# Side-chain swaps in a nanobody modelled against a 4-fold beta flower protein

The target is a 4-fold beta flower protein from Treponema.

Target sequence: MDYLYDKNGNAVGIMKNNRIYDMNGAYSGQLDGSHVHKSDGSYVGELNNGMVLNMFKVRTPLVPAVPSYEVPPVPPVPRVPFPTIYSDVSDDLFNKD

Starting nanobody, numbered sequentially rather than by an antibody scheme: EVQLVESGGGLVQPGGSLRLSCTTSTSLSSLLAVGWYRQAPGKQRELVASIAGEVYIYYADSMKGRFTISRDNARNTVFLEMNNLTTEDTAVYYCNAEKSTPNGFYSSYWGQGTQVTVSS

Folding the sequences together gives this model.
Amino acid sequence: MDYLYDKNGNAVGIMKNNRIYDMNGAYSGQLDGSHVHKSDGSYVGELNNGMVLNMFKVRTPLVPAVPSYEVPPVPPVPRVPFPTIYSDVSDDLFNKD
Amino acid sequence: EVQLVESGGGLVQPGGSLRLSCTTSTSLSSLLAVGWYRQAPGKQRELVASIAGEVYIYYADSMKGRFTISRDNARNTVFLEMNNLTTEDTAVYYCNAEKSTPNGFYSSYWGQGTQVTVSS
Repeated sequence: MDYLYDKNGNAVGIMKNNRIYDMNGAYSGQLDGSHVHKSDGSYVGELNNGMVLNMFKVRTPLVPAVPSYEVPPVPPVPRVPFPTIYSDVSDDLFNKD
Repeated sequence: EVQLVESGGGLVQPGGSLRLSCTTSTSLSSLLAVGWYRQAPGKQRELVASIAGEVYIYYADSMKGRFTISRDNARNTVFLEMNNLTTEDTAVYYCNAEKSTPNGFYSSYWGQGTQVTVSS
């Protein structure tokens, strides 16, 4: 199990068995290699250093997986804010508009 | 694997100063970030200061102006200079290092901690 972070160092989700869940344990997406897709299969961005970033890639949608649920994870120690030239797209992954 | 060794903790009077050191088993340039956390008894571990890459320095708001983080690449060492210490700074101070992994995540490594006690 690995945590996903936004660029401000806040945990926004977890990855387990190539599935992505928010901090409430709700199924939110899937990972194909480094490519992050929403639960509906649409492409979001790239996994890079524990963040989900727009790295200007284009990927075809995946077949949506059957939703699942995880126990809400314990919030980790906050991470150092990490500068990047790429846009943080974790809000798109977790349906934050 | 990255091994971290903290040193420089001890007993100091209020208003005093200490310099903590964290020596890494790998070059500092191979790491994403090195930082200092602290944990007082009964409290959660909190970020104090960090340096990401060579130039991005972060301080928690309560430490700004009193603490300084710096690095010595030749010695693979990161320092935390702590000035104007108060009893509220009493804690175990931990060094943390982050290193990229091939799967798009990172690994986090912790030292054993060094005790800082501020007491009159």

All structures here are predictions, and the binding outcomes drawn from them are computed, not measured.

## Step 1: A52I

With A52I in the binder's CDR2, predicted affinity increases relative to the starting design. The alanine version has no reliable placement on the target, whereas I52 rests against V80, F82 and P83 in a target loop. These residues are all nonpolar, and the longer isoleucine probably fills space that alanine cannot reach. A52I becomes the baseline.

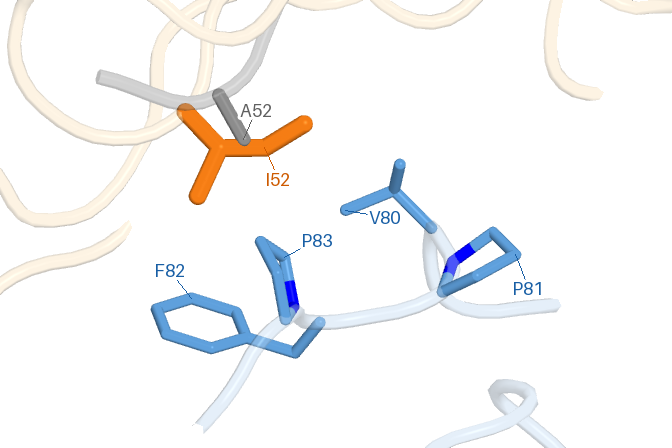
A52I beside target V80, P81, F82 and P83, with the old side chain gray, the new one orange and target residues blue. Here and below, any dashes link polar atoms that lie close in one sampled model; some don't hold up in repeat predictions, and the text doesn't count them.

## Step 2: Y56L + F105D

The Y56L + F105D variant is predicted to bind about as well as the baseline. In CDR2, leucine keeps the tyrosine's contact with target P83. In CDR3, F105 lies against target D2, L4, M15 and L47, while aspartate retains only D2, a neighbor of like charge. Binder W110 also loses target V77. The contacts look poorer and do not explain the level result. Neither swap is kept.

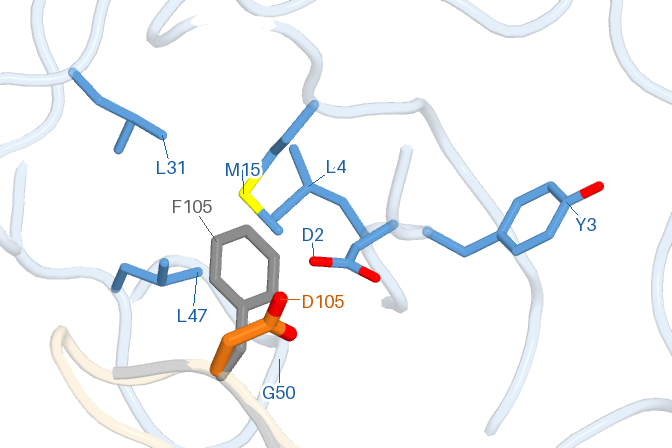
F105D with target D2, Y3, L4, M15, L31, L47 and G50.

## Step 3: E98K

Carrying E98K, the binder is expected to attach far less firmly. E98 in CDR3 sits against target R79 and forms a salt bridge with it, and the lysine variant cannot be placed with confidence. Reversing the charge probably replaces that attraction with repulsion between positive side chains. The baseline keeps E98.

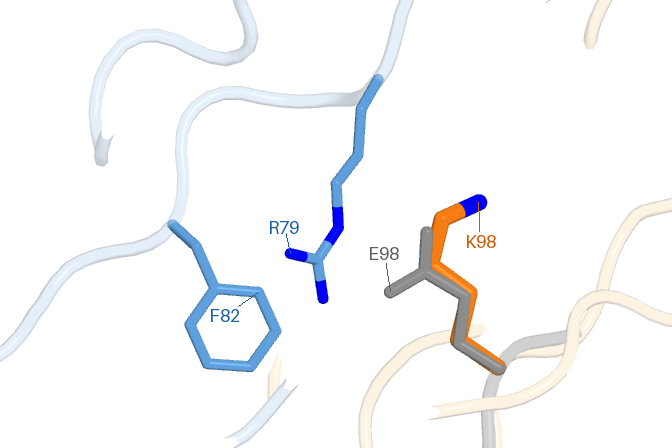
E98K laid onto the earlier design's pose, with target R79 and F82.

## Step 4: Y58L

With Y58L, predicted affinity falls far below the baseline. Y58 in CDR2 covers target V80 and P81, but the leucine variant has no dependable binding orientation. Aromatic rings often stack well on proline, and leucine, although hydrophobic, may lack the flat face or the reach needed here. Y58 stays.

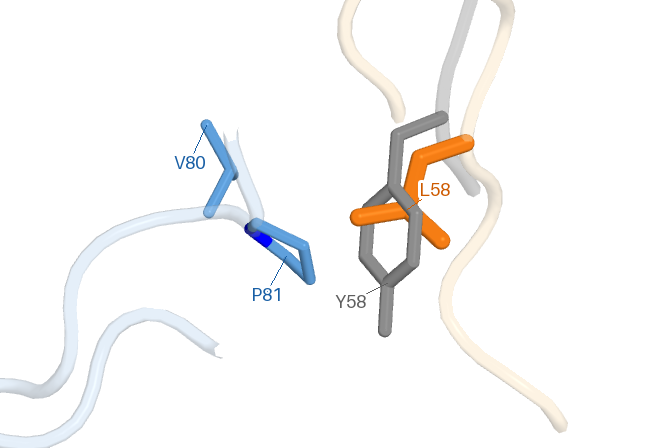
Y58L with target V80 and P81.

## Step 5: N103S

For the N103S variant, modelled binding is essentially unchanged. N103 in CDR3 only grazes target G33, S34 and L47, and the shorter serine just brushes the last of these. Both small polar residues seem to contribute little, so exchanging them has little effect. The swap is not adopted.

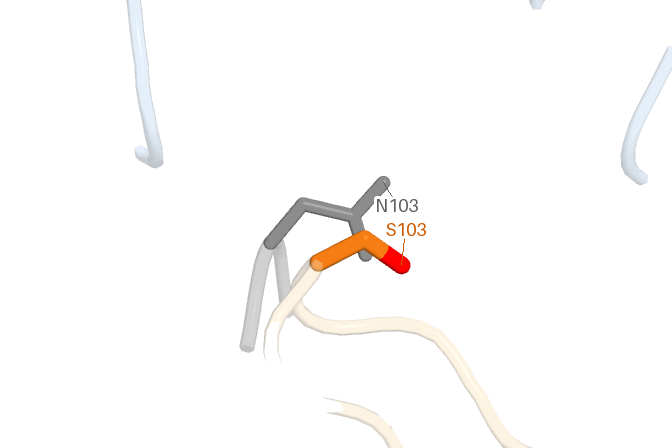
N103S, with no target residue close enough to be drawn.

## Step 6: S100D

Carrying S100D, the binder is predicted to hold the target about as firmly as before. S100 in CDR3 makes a hydrogen bond to target N49, while aspartate finds no consistent partner on the target. That bond appears dispensable, perhaps because water can satisfy the same polar groups. The baseline retains serine.

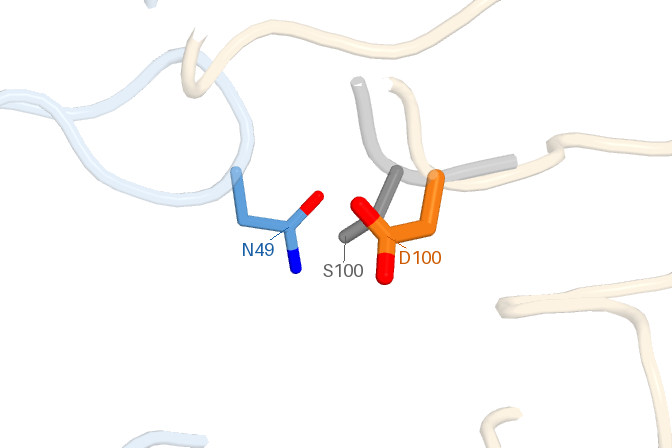
S100D with target N49.

## Step 7: S50V

With S50V, computed affinity decreases relative to the baseline. S50 in CDR2 touches target V80, and the valine variant yields no trustworthy model of the complex. A nonpolar neighbor might seem to suit valine, but its two methyl groups branch close to the backbone and may crowd this spot. The swap is discarded.

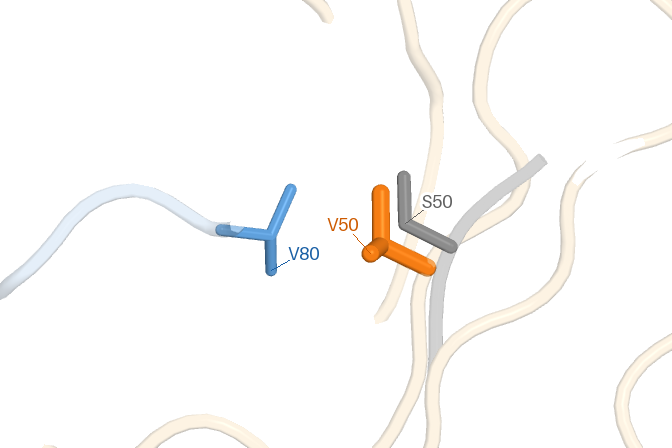
S50V with target V80.

## Step 8: S50I

The S50I variant is predicted to bind much worse than the baseline. Serine's contact with target V80 again gives way to an uncertain placement of the binder. Isoleucine, like valine, branches at the beta carbon, which suggests that this shape fits poorly, although no reliable structure shows a clash. S50I is set aside.

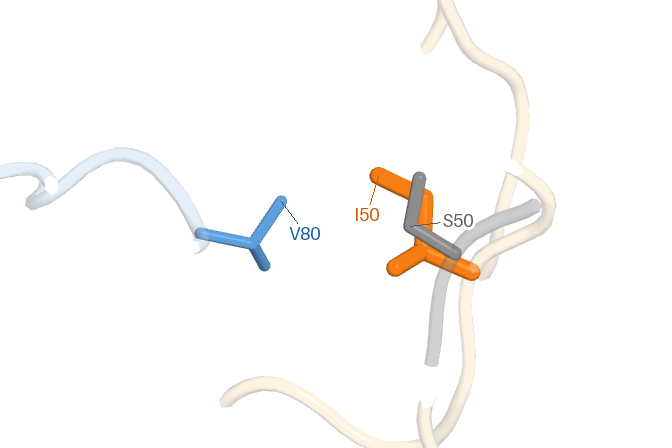
S50I with target V80.

## Step 9: F105T + Y106W

Carrying F105T + Y106W in CDR3, the binder is expected to attach with roughly equal firmness. Threonine trades the phenylalanine's close fit against target D2, L4, M15 and L47 for glancing contacts with target D2, M15, L47 and N49. Tryptophan keeps the tyrosine's contacts with target Y5, N49 and R79 but loses G50. Binder N103 also settles against target G33.

The swaps could each be neutral or could offset one another. Together with step 2, the result suggests that position 105 can do without a ring. Neither swap is carried forward.

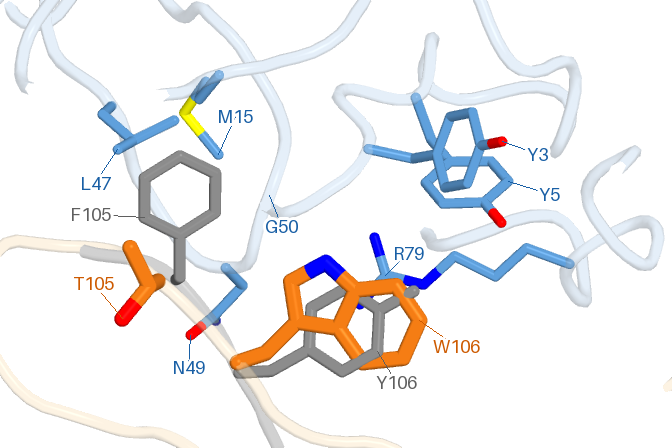
F105T + Y106W with target Y3, Y5, M15, L47, N49, G50 and R79.

## Step 10: Y56F

With Y56F, predicted affinity roughly matches the baseline. Both rings lie against target P83, so the tyrosine hydroxyl appears unnecessary. Leucine made the same contact in step 2, consistent with a position that accepts various sizeable hydrophobic groups. Y56 remains.

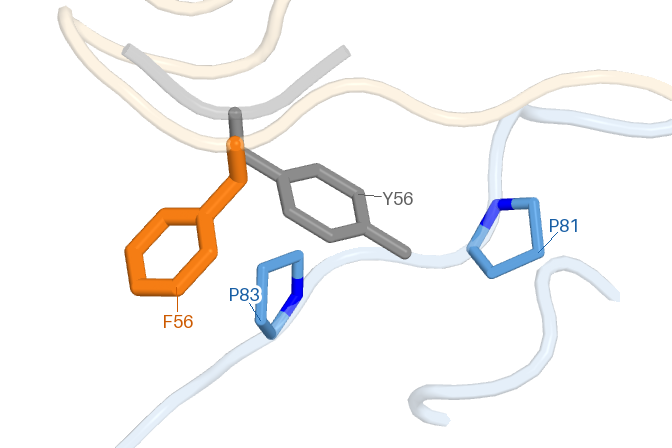
Y56F with target P81 and P83.

## Step 11: Y58M

For the Y58M variant, modelled binding is much weaker. Tyrosine spans target V80 and P81, whereas the methionine variant has no well-defined position on the target. A flexible nonpolar chain thus substitutes no better than leucine. The ring is probably what matters, though both swaps also remove the hydroxyl. The baseline keeps Y58.

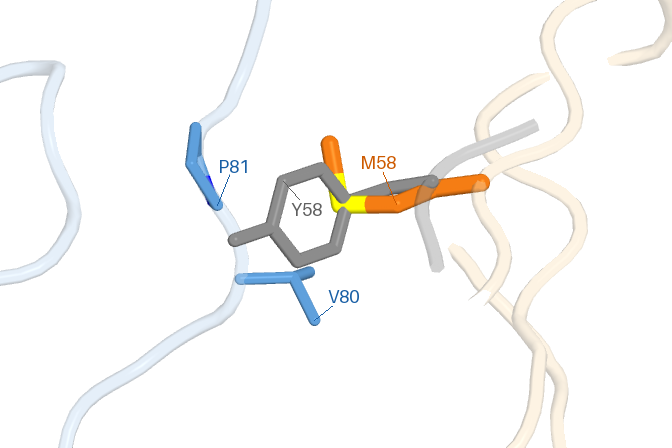
Y58M with target V80 and P81.

## Step 12: I52N

Carrying I52N, the binder is predicted to attach far more loosely. Isoleucine nestles among target V80, F82 and P83, and with asparagine the complex can no longer be modelled reliably. Asparagine is similar in size, but its amide would find few hydrogen-bond partners among these side chains. Alongside the alanine of step 1, this implies a need for both bulk and hydrophobicity. I52 is retained.

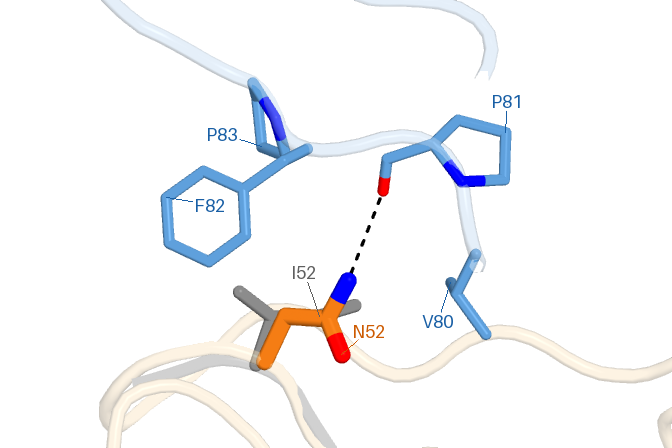
I52N with target V80, P81, F82 and P83.

## Step 13: N103L

With N103L, predicted affinity rises far above the baseline. Where asparagine only skims target G33, S34 and L47, leucine sits squarely against G33. Glycine has no side chain, so a nonpolar group can lie close to its backbone at less cost in lost hydration than asparagine or serine would pay. That may contribute, although so modest a contact change does not fully explain the large gain. N103L joins A52I in the baseline.

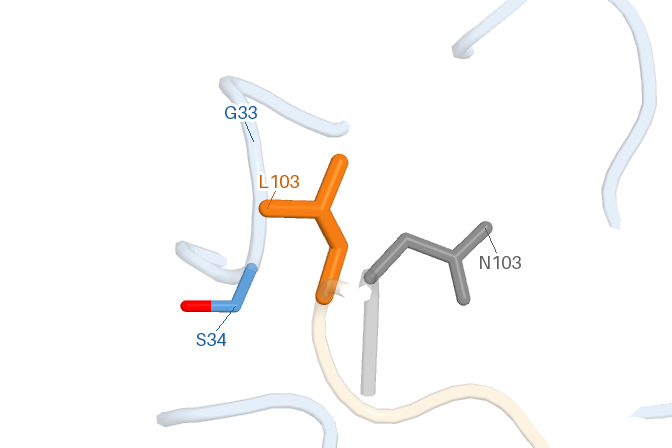
N103L with target G33 and S34.

## Step 14: Y106F

The Y106F variant is predicted to bind much like the new baseline. Phenylalanine preserves the tyrosine's contacts with target Y5, G50 and R79 but loses N49, and binder S100 loses its hydrogen bond to target N49. Meanwhile, binder R45 gains target V77, and binder F105 gains target L4 and L31. These shifts may balance out. With tryptophan also tolerated in step 9, an aromatic ring seems sufficient here. The swap is not kept.

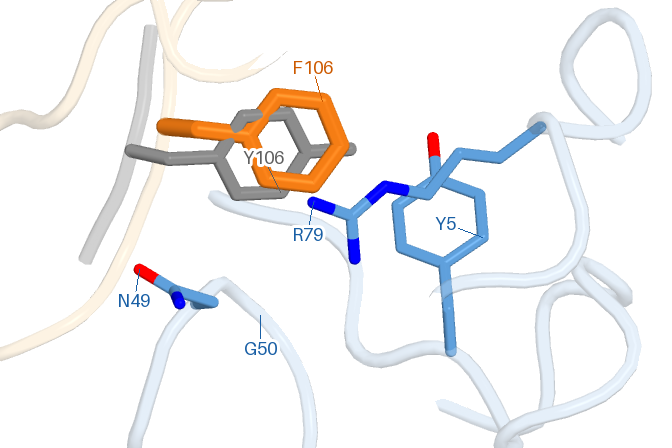
Y106F with target Y5, N49, G50 and R79.

## Step 15: S50F

Carrying S50F, the binder is expected to attach more firmly. Phenylalanine contacts target V80, as serine does, and R45 in the binder's framework now reaches target V77.

Bulk alone is therefore unlikely to explain the losses with valine and isoleucine. Phenylalanine is unbranched at the beta carbon, so it may avoid crowding near the backbone while its ring covers V80 more fully. The comparison is imperfect, because those earlier variants lacked N103L. S50F enters the baseline.

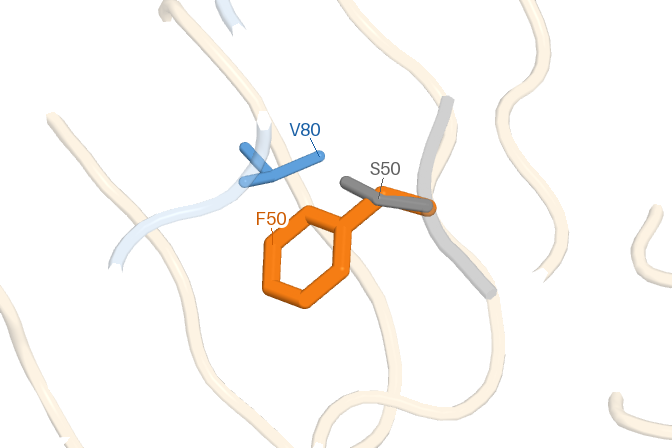
S50F with target V80.

## Step 16: L32I + G53L

With L32I + G53L, computed affinity increases relative to the baseline. In CDR1, isoleucine keeps the leucine's contacts with target N49 and F82. In CDR2, G53 has no lasting contact with the target, while L53 leans on target F82. Binder framework residue L47 also gains target R79. Fuller burial of the F82 ring is a plausible cause, but neither swap is tested alone, so the gain belongs to the pair. Both are kept.

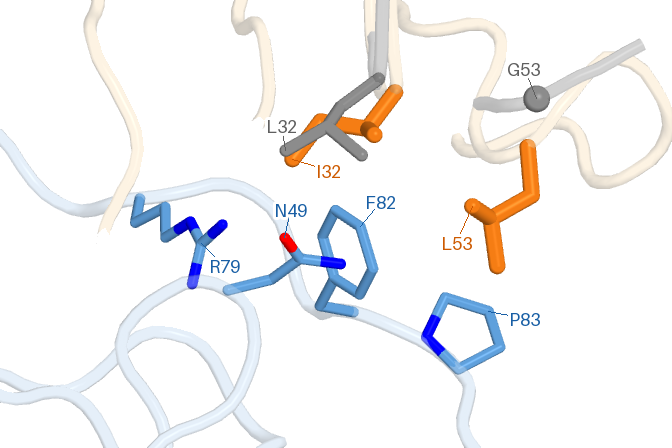
L32I + G53L with target N49, R79, F82 and P83.

## The resulting design

The best design overall carries L32I + S50F + A52I + G53L + N103L. It is predicted to bind far better than the starting nanobody, and its interface is modelled with confidence.

Final sequence: EVQLVESGGGLVQPGGSLRLSCTTSTSLSSLIAVGWYRQAPGKQRELVAFIILEVYIYYADSMKGRFTISRDNARNTVFLEMNNLTTEDTAVYYCNAEKSTPLGFYSSYWGQGTQVTVSS

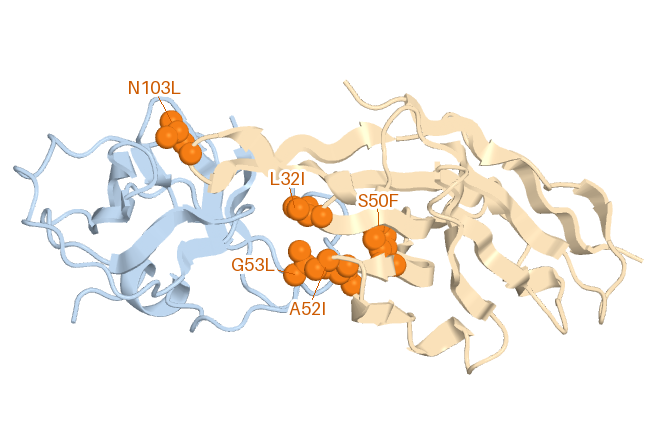
The whole final complex, with the target pale blue, the binder pale orange and side chains that differ from the start as orange spheres.

## What the target wants from a binder

The predictions favor nonpolar coverage of the target loop from V80 to P83. Binder I52 meets V80, F82 and P83 and appears to need a sizeable hydrophobic side chain. Binder Y58 over V80 and P81 is best left as tyrosine, and phenylalanine is the preferred residue tried at position 50. Binder I32 and L53 flank target F82, while Y56 covers P83 and tolerates phenylalanine or, in a paired swap, leucine.

At target R79, the models favor a negative partner, binder E98, with an aromatic residue at binder position 106 alongside. In the final model, Y106 also forms a hydrogen bond to R79. Near target G33, leucine is preferred over small polar residues at binder position 103.

Other contacts are present but untested. Binder G104 makes backbone hydrogen bonds with target N49 and G50. In the framework, Y37 and R45 meet target V77, Y37 bonds to the backbone of target P78, and binder L47 lies against target R79 and V80. The side chains of binder S100 and F105 seem less critical despite their contacts.

The changes the predictions disfavor in the binder are lysine at 98, alanine or asparagine at 52, leucine or methionine at 58, and beta-branched valine or isoleucine at 50. Added hydrophobicity appears to help only where the side chain's shape also suits the site.